Antibody Fv design against a DUF503 domain-containing protein

The target, a DUF503 domain-containing protein from a Thermotogota bacterium: MWGVSMALGYGTLQLRLFGISSLKEKRSITKSLLNDIRKRFNVSVIESGSNDSKLILEISYAIVARTRAEVDSISDSLVRFIEDFKGYQIVSERRESW

The starting Fv, with heavy chain (HC) and light chain (LC) each numbered sequentially: VH: QVQLQQSGADLVRPGASVKLSCTASGFSPLDNVSHWVKQRPEQGLEWIGRINLLTGKTKYAPKFQDKATLTADTSSNTAYLQLSSLTSEDTAVYYCGRVHEIPSWGQGTTLTVSS VL: DIVMTQSQKLMSTSVGDRVSITCKASQIVYPSLAWYQQKPGQSPKPLIYLASDRHTGVPDRFTGSGSGTDFTLTINNVQSDDLADYFCLQEFSRPLTFGAGTKLELK

Computed backbone of the complex, before any changes:
């Protein structure tokens, strides 16, 4: 009768940080990155681990979209944004979609 | 605030190579990706590529993949653009820059390729 | 490659006027659209990022708008200092691509 198609996705990125002298500085950088991601992408995003590390920033994000292809496209765009504009090294990426 | 200082104007012969530099002063842990742009009056602005100053990882526009080589020296916060097998088409002003949220552009380097 | 089209190559205006400079992308790039100002002999000066956000120090008479593929830079109350070339840049995908520019001159 109806066919409401939507897809969900989430991802986790571990980003290597360089030149961070304090956890206070890391928190400032983290807030800026999360805000920038929210401005560019229709995602929910948080810091999700490694909070006490000056070397690793772990973020996780969730996506709702009409199709799995759109979820994957948004995830790919987020990764490219970090690679091209933010200067972090992506150490690991995990993602799933349904 | 990041400030970008580019190397001075250069005059070179066809067939040679040149290495242009772009040195950042001021530190920003959020902005360690250096972009390079070519400007000619008739062709406008063209993106050459970008390099991560900390990891050395690069991406190039397809047009420049066989012309340009981007490198970096992390200890001096300097990015380099090497242009090979120079022709008159390489005569241009070359800008380095940080784009997006906190953009900063160097003053440009004029390269003239002439016999 | 995403083609950025600025159909107005040259616009003549008077001090105090309102002008709108347009930029059209060959595919959706919103919100990853920036506007730059360039004067002769100078490097590009950033005006707008994320389609509508002004960079620090940019007067509020400059506004960016648009969505999808169609974008507009509006200059209210044009000043003589605003006479320059204006171009858009998409930051959505590689390669980054620029519009060919719109020259704003005083009548």
């Amino acid at each position: 009768m109806w066919g409401v198609s939507m897809a969900l996705g989430y991802g986790t990125l571990q980003l290597r940080l360089f030149g961070i002298s304090s956890l206070k500085e890391k928190r400032s950088i983290t807030k800026s990155l999360l805000n920038d991601i929210r401005k560019r992408f229709n995602v929910s995003v948080i810091e999700s681990g490694s909070n006490d590390s000056k070397l690793i920033l772990e973020i996780s994000y969730a996506i709702v979209a009409r199709t799995r292809a759109e979820v994957d496209s948004i995830s790919d765009s987020l990764v490219r944004f970090i690679e091209d504009f933010k200067g972090y090294q992506i150490v690991s990426e995990r993602r799933e979609s349904w | 605030q990041v400030q970008l200082q580019q190397s001075g104007a250069d005059l070179v012969r066809p067939g040679a190579s040149v290495k242009l530099s772009c040195t950042a002063s001021g530190f920003s842990p959020l902005d360690n990706v250096s972009h390079w742009v070519k400007q000619r009056p008739e062709q406008g602005l063209e993106w050459i590529g970008r390099i991560n100053l900390l990891t050395g990882k690069t991406k190039y526009a397809p047009k420049f993949q066989d012309k340009a080589t981007l490198t970096a020296d992390t200890s001096s916060n300097t990015a380099y653009l090497q242009l090979s097998s120079l022709t008159s088409e390489d005569t241009a002003v070359y800008y380095c820059g940080r784009v997006h949220e906190i953009p900063s552009w160097g003053q440009g380097t004029t390269l003239t390729v002439s016999s | 490659d995403i083609v950025m089209t600025q159909s107005q190559k040259l616009m003549s205006t008077s001090v105090g006027d309102r002008v709108s400079i347009t930029c059209k992308a060959s595919q959706i790039v919103y919100p990853s659209l920036a506007w730059y100002q360039q004067k002769p002999g100078q490097s590009p000066k950033p005006l707008i990022y994320l389609a509508s956000d002004r960079h620090t120090g940019v007067p509020d008479r400059f506004t960016g708008s648009g969505s999808g593929t169609d974008f507009t830079l509006t200059i209210n109350n044009v000043q003589s200092d605003d006479l320059a070339d204006y171009f858009c840049l998409q930051e959505f995908s590689r390669p980054l691509t620029f519009g060919a520019g719109t020259k704003l001159e005083l009548k």

Every structure and every gain, loss or neutral effect described here was computed rather than measured.

1. HC F27I, L30I and L54S with LC E91R were strongly disfavored by the calculation. Originally, HC L30 rested against target I29 and Y88, HC L54 met target F18, and LC E91 formed a salt bridge with target R40; HC F27 had no consistent contact. No reliable binding pose emerged, so repulsion between the new arginine and target R40 was only one possible cause. The starting design remained the current lead.

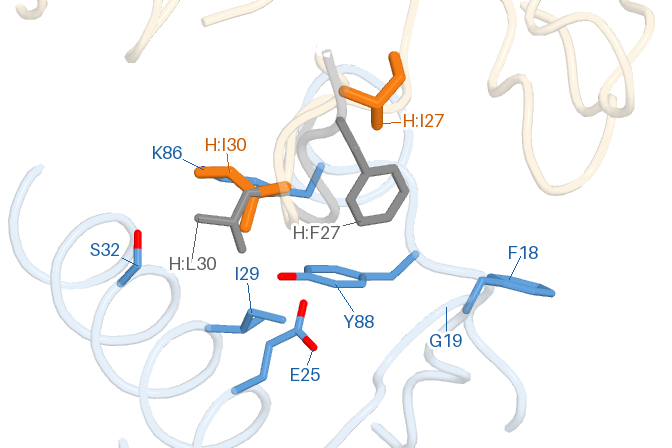
HC L30I and F27I overlaid on the earlier pose, with old side chains gray, new ones orange and target residues, including F18, I29 and Y88, blue. Each close-up shows one of several predicted models, with close polar atoms joined by dashes; the description keeps to bonds found in a majority of the models.

2. HC V99Q with LC R94Y was predicted to destabilize the complex greatly. The substitutions replaced a nonpolar neighbor of target F85 and an arginine paired with target E83 and D84. The candidate could not be placed with confidence, and either loss could have been responsible.

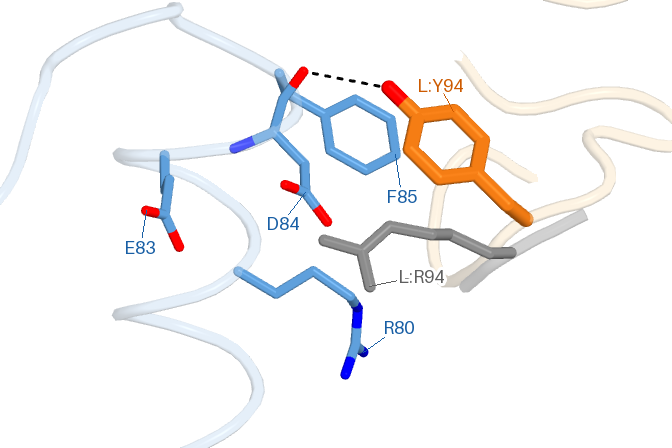
LC R94Y with target R80, E83, D84 and F85.

3. With LC L96F alone, the modelled interface improved. In CDR-L3, leucine had contacted target F85, whereas phenylalanine reached D84 as well, suggesting that the larger ring covered this helical surface better. Elsewhere, LC D53 gained a salt bridge to target K39, while LC R94 lost its bridge to target E83. This candidate became the current lead.

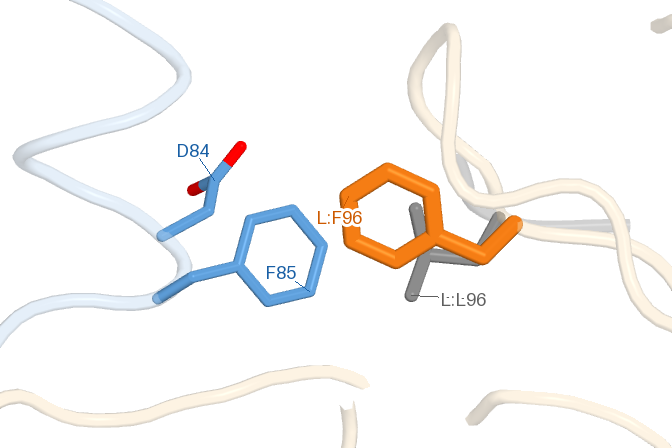
LC L96F with target D84 and F85.

4. HC H100E with LC F92W left predicted affinity about the same. In CDR-H3, histidine had hydrogen-bonded to target R40 and lain against F81 and F85; glutamate only grazed target F85 and K86. The tryptophan in CDR-L3 reached target F41 and S77, where phenylalanine had made no lasting contact. Gain and loss may have cancelled, and the lead was unchanged.

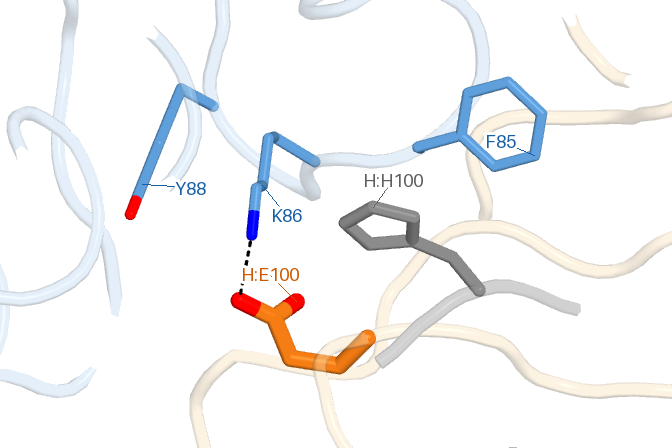
HC H100E with target F85, K86 and Y88, the old binder overlaid on the new pose.

5. HC T55I, H100E and I102R with LC F92W were expected to enhance affinity. HC I55 kept threonine's contact with target Q89 and added F18, a suitable partner for a nonpolar side chain. LC W92 again met target F41 and S77. This time HC E100 formed a salt bridge with target R40, and HC E101 gained bridges to target K39 and R40. HC R102 sat near the like charge of target K86, so its own contact explained no benefit. The difference from candidate 4 lay in HC T55I and I102R, whose effects were not separated. All four substitutions were carried forward.

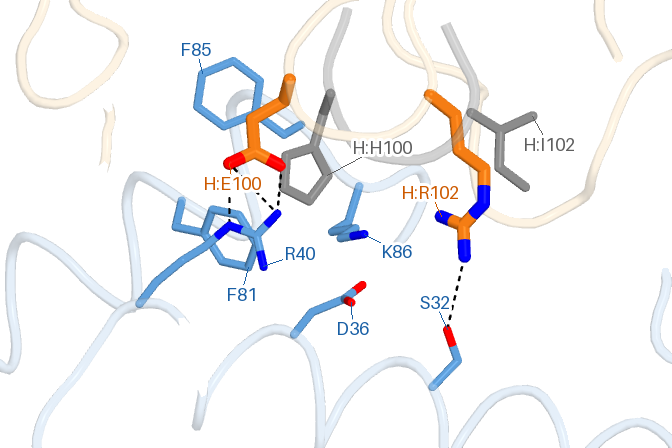
HC H100E and I102R with target D36, R40, F81, F85 and K86.

6. HC L30P, N52Y, L54I and E101Y were expected to hurt severely. No dependable pose was found. Tyrosine at HC 101 removed the charge that had paired with target K39 and R40, and proline replaced the leucine lying against target I29 and Y88, possibly distorting CDR-H1. Both were plausible causes, but neither was isolated.

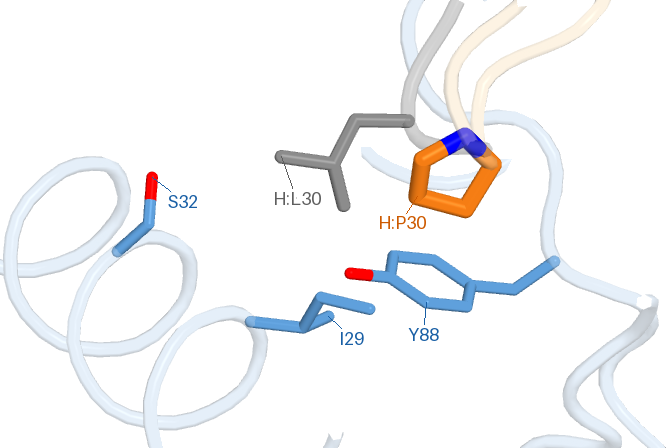
HC L30P overlaid on the earlier pose, with target I29, S32 and Y88.

7. After HC L30I and LC L50F, the modelled interface deteriorated. Isoleucine kept target I29 but lost Y88, perhaps because it branches closer to the backbone than leucine. LC F50 contacted target K39 and R40 just as leucine had, while the salt bridge between HC E101 and target R40 disappeared.

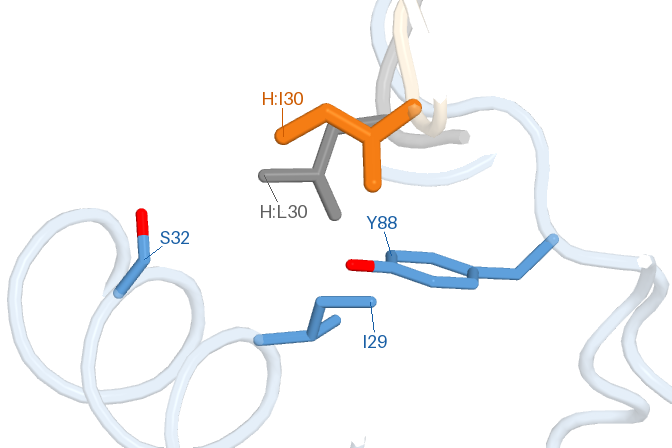
HC L30I with target I29, S32 and Y88.

8. HC P29F, L30Q and N52Y with LC F96L were disfavored by the calculation. HC F29 settled against target F18, I29 and Y88, while HC Q30 traded leucine's nonpolar contacts for a hydrogen bond to target S32. HC Y52 bonded to the backbone of target E83. However, target D84 lost its packing with LC 96 and HC V33, and its backbone hydrogen bond with HC H35. These losses may have outweighed the new contacts.

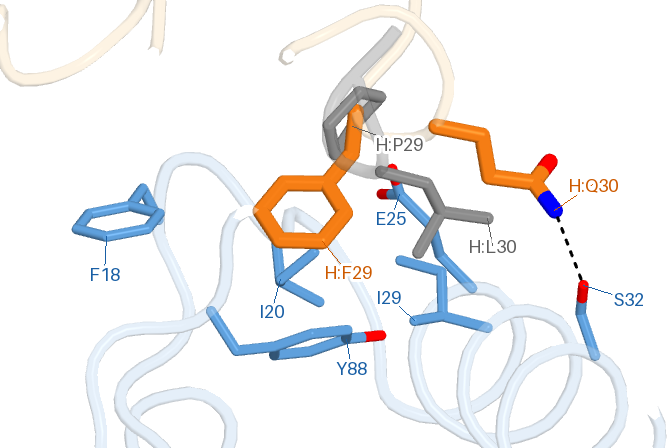
HC P29F and L30Q with target F18, I29, S32 and Y88.

9. HC N52Y and E100Y were expected to reduce affinity sharply. HC Y52 hydrogen-bonded to the backbone of target G87, but HC Y100 kept neither glutamate's salt bridge to target R40 nor its contact with F85. Neighboring HC E101 also lost its bridges to target K39 and R40, suggesting that CDR-H3 had disengaged from this basic patch.

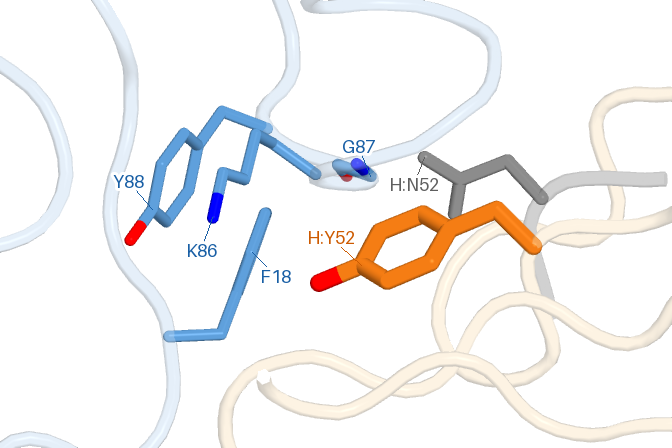
HC N52Y with target F18, K86, G87 and Y88.

10. HC L54I and K57D, both in CDR-H2, were predicted to stabilize the complex. Isoleucine lay against target F18, as leucine had. Lysine had only brushed target E83, and aspartate made no persistent contact, so the contacts did not explain the gain. Both substitutions passed into the current lead.

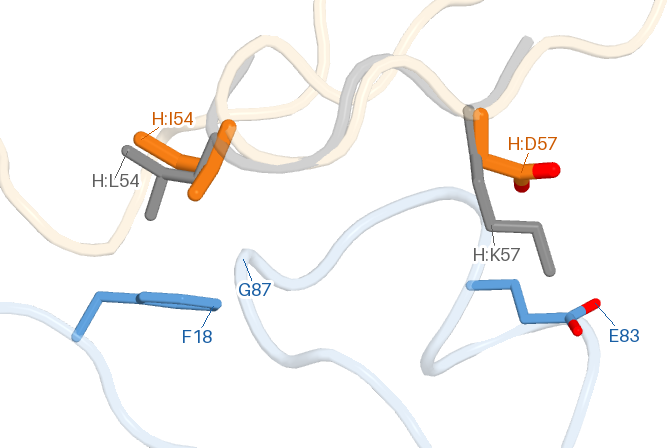
HC L54I and K57D with target F18, E83 and G87.

11. HC V99L and E100L were roughly neutral in the calculation. HC L99 retained target F85, while HC L100 exchanged the salt bridge for packing against target R40, F81 and F85. HC E101 lost its bridge to target K39. Added nonpolar contact apparently offset the lost charge pairing, and the lead was retained.

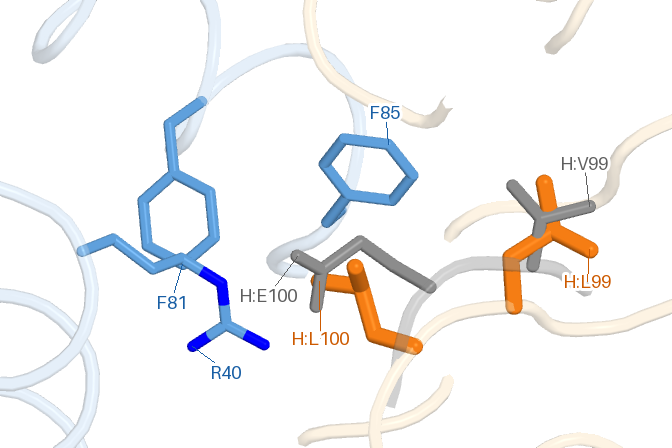
HC E100L and V99L with target R40, F81 and F85.

12. With HC R50Y, I54S and V99Y plus LC S93K, the modelled interface deteriorated markedly. The salt bridge from HC R50 to target D84 vanished, as did the packing of HC 54 against target F18 and HC 99 against target F85. The Fv shifted, leaving HC Y50 skimming target V91, S92 and E93. A new bridge from LC K93 to target E83 evidently did not compensate.

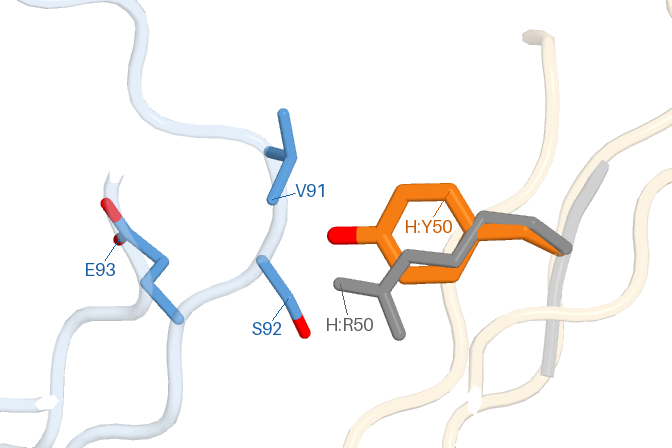
HC R50Y with target V91, S92 and E93, the old binder overlaid on the new pose.

13. HC H35N and I55T with LC L50Y and E91L were predicted to destabilize the complex. The shorter asparagine lost histidine's hydrogen bond to the target D84 backbone and its contact with F85. HC T55 still met target Q89, and LC L91 lay against target F85. LC Y50 stayed on target K39 and R40, but the salt bridges from HC E100 and E101 to that patch disappeared. As in candidate 7, a ring at LC 50 may have crowded the charge pairing.

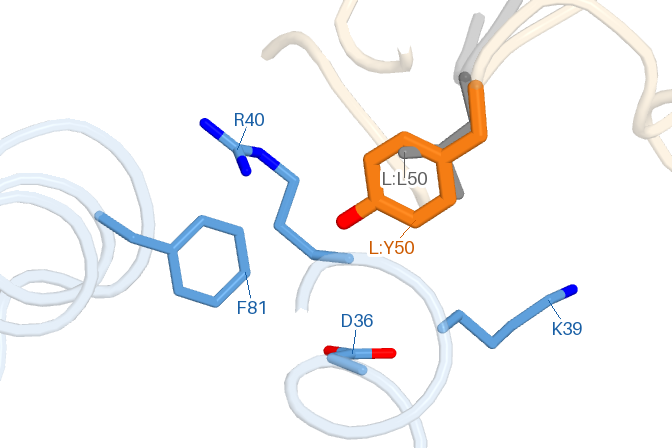
LC L50Y with target D36, K39, R40 and F81.

14. HC N32S and R50P were heavily disfavored by the calculation. Asparagine had touched target G87, and arginine had paired with target D84. Proline could not supply that charge and may also have disturbed the binder's strand, although no trustworthy pose was available to show it.

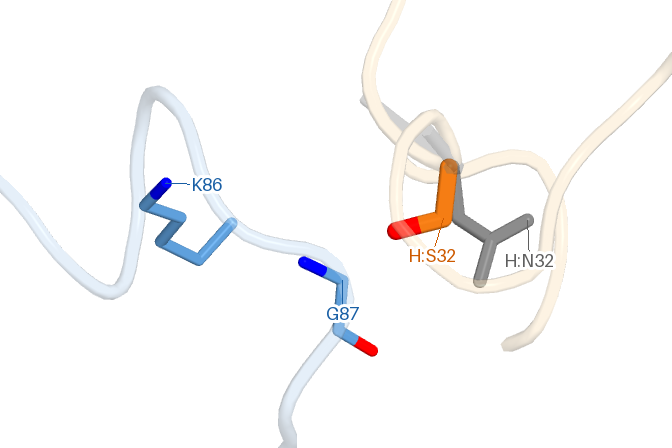
HC N32S overlaid on the earlier pose, with target K86 and G87.

15. HC N32T with LC P31Q made little difference to predicted affinity. The substitutions gave up contacts with target G87 and R40, respectively, and HC E100 lost its bridge to R40. Meanwhile, LC Y30 gained a hydrogen bond to target E70, and HC E101 no longer sat near the like charge of target D36, which may have balanced the losses. Neither substitution was kept.

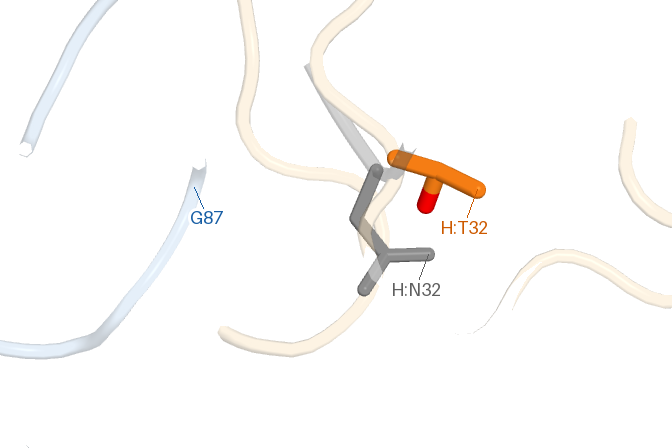
HC N32T with target G87.

16. HC N32R with LC E91D, S93D and F96L was expected neither to help nor to hurt. LC D91 formed a salt bridge with target R40 as HC E100 and E101 lost theirs, and LC D93 paired with target R80. HC R32 made only glancing contact, and LC L96 no longer reached target D84. The new charge pairs may have made up for the losses; the lead stood.

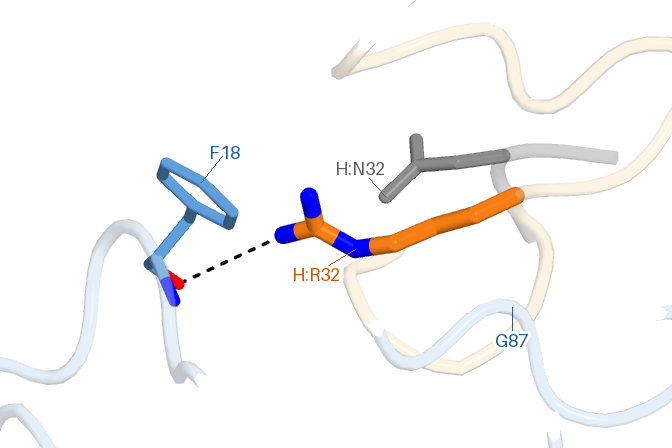
HC N32R with target F18 and G87.

17. HC R50L and I54L were expected to reduce affinity greatly. The bridge to target D84 was gone and the Fv moved, leaving HC L50 at the edge of target D52 and HC L54 away from target F18. Because earlier leads had accommodated leucine at HC 54, losing the arginine was the likelier cause.

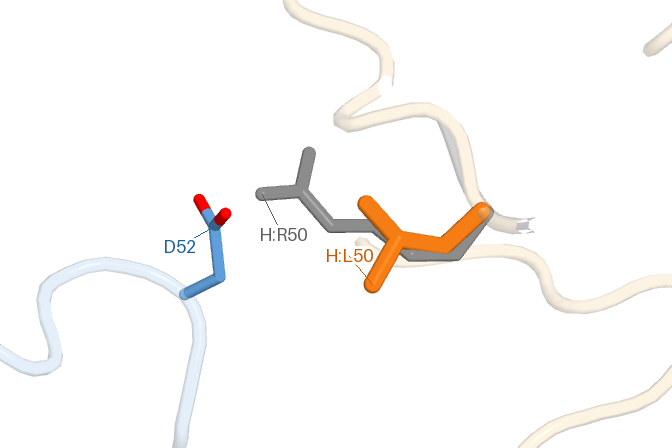
HC R50L with target D52, the old binder overlaid on the new pose.

Candidate 10 was the best design overall, with a confidently modelled interface that the calculation strongly favored over the start. It carried HC L54I, T55I, K57D, H100E and I102R, with LC F92W and L96F.

Its sequence: VH: QVQLQQSGADLVRPGASVKLSCTASGFSPLDNVSHWVKQRPEQGLEWIGRINLIIGDTKYAPKFQDKATLTADTSSNTAYLQLSSLTSEDTAVYYCGRVEERPSWGQGTTLTVSS VL: DIVMTQSQKLMSTSVGDRVSITCKASQIVYPSLAWYQQKPGQSPKPLIYLASDRHTGVPDRFTGSGSGTDFTLTINNVQSDDLADYFCLQEWSRPFTFGAGTKLELK

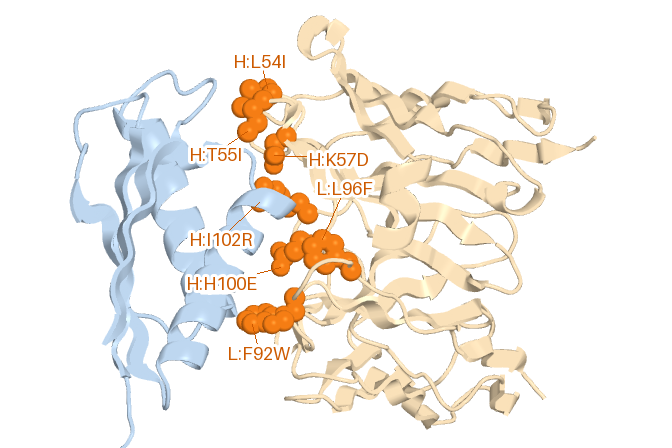
The final complex, with the target pale blue, the binder pale orange and side chains differing from the start as orange spheres.

The predictions favored a binder built around target D84 and F85, with arginine at HC 50 and LC 94 pairing with the aspartate and HC H35 bonding to its backbone. Target F85 suited nonpolar neighbors: valine or leucine at HC 99, and phenylalanine at LC 96, the only substitution favored in isolation.

At target K39 and R40, the predictions favored nearby acidic residues, particularly HC E101, alongside leucine at LC 50. HC 100 accommodated glutamate or leucine, and LC 91 glutamate or aspartate. Further packing came from HC L30 on target I29 and Y88, HC I54 and I55 on target F18 and Q89, and LC W92 on target F41 and S77.

The clearest thing to avoid was replacing HC R50, which always accompanied a large predicted loss and a shifted or uncertain pose. Candidates that replaced HC L30, removed the acid at LC 91, or put aromatic rings at LC 50 or tyrosine at HC 52, 99, 100 or 101 were also disfavored, although each of these changes was seen only alongside other substitutions.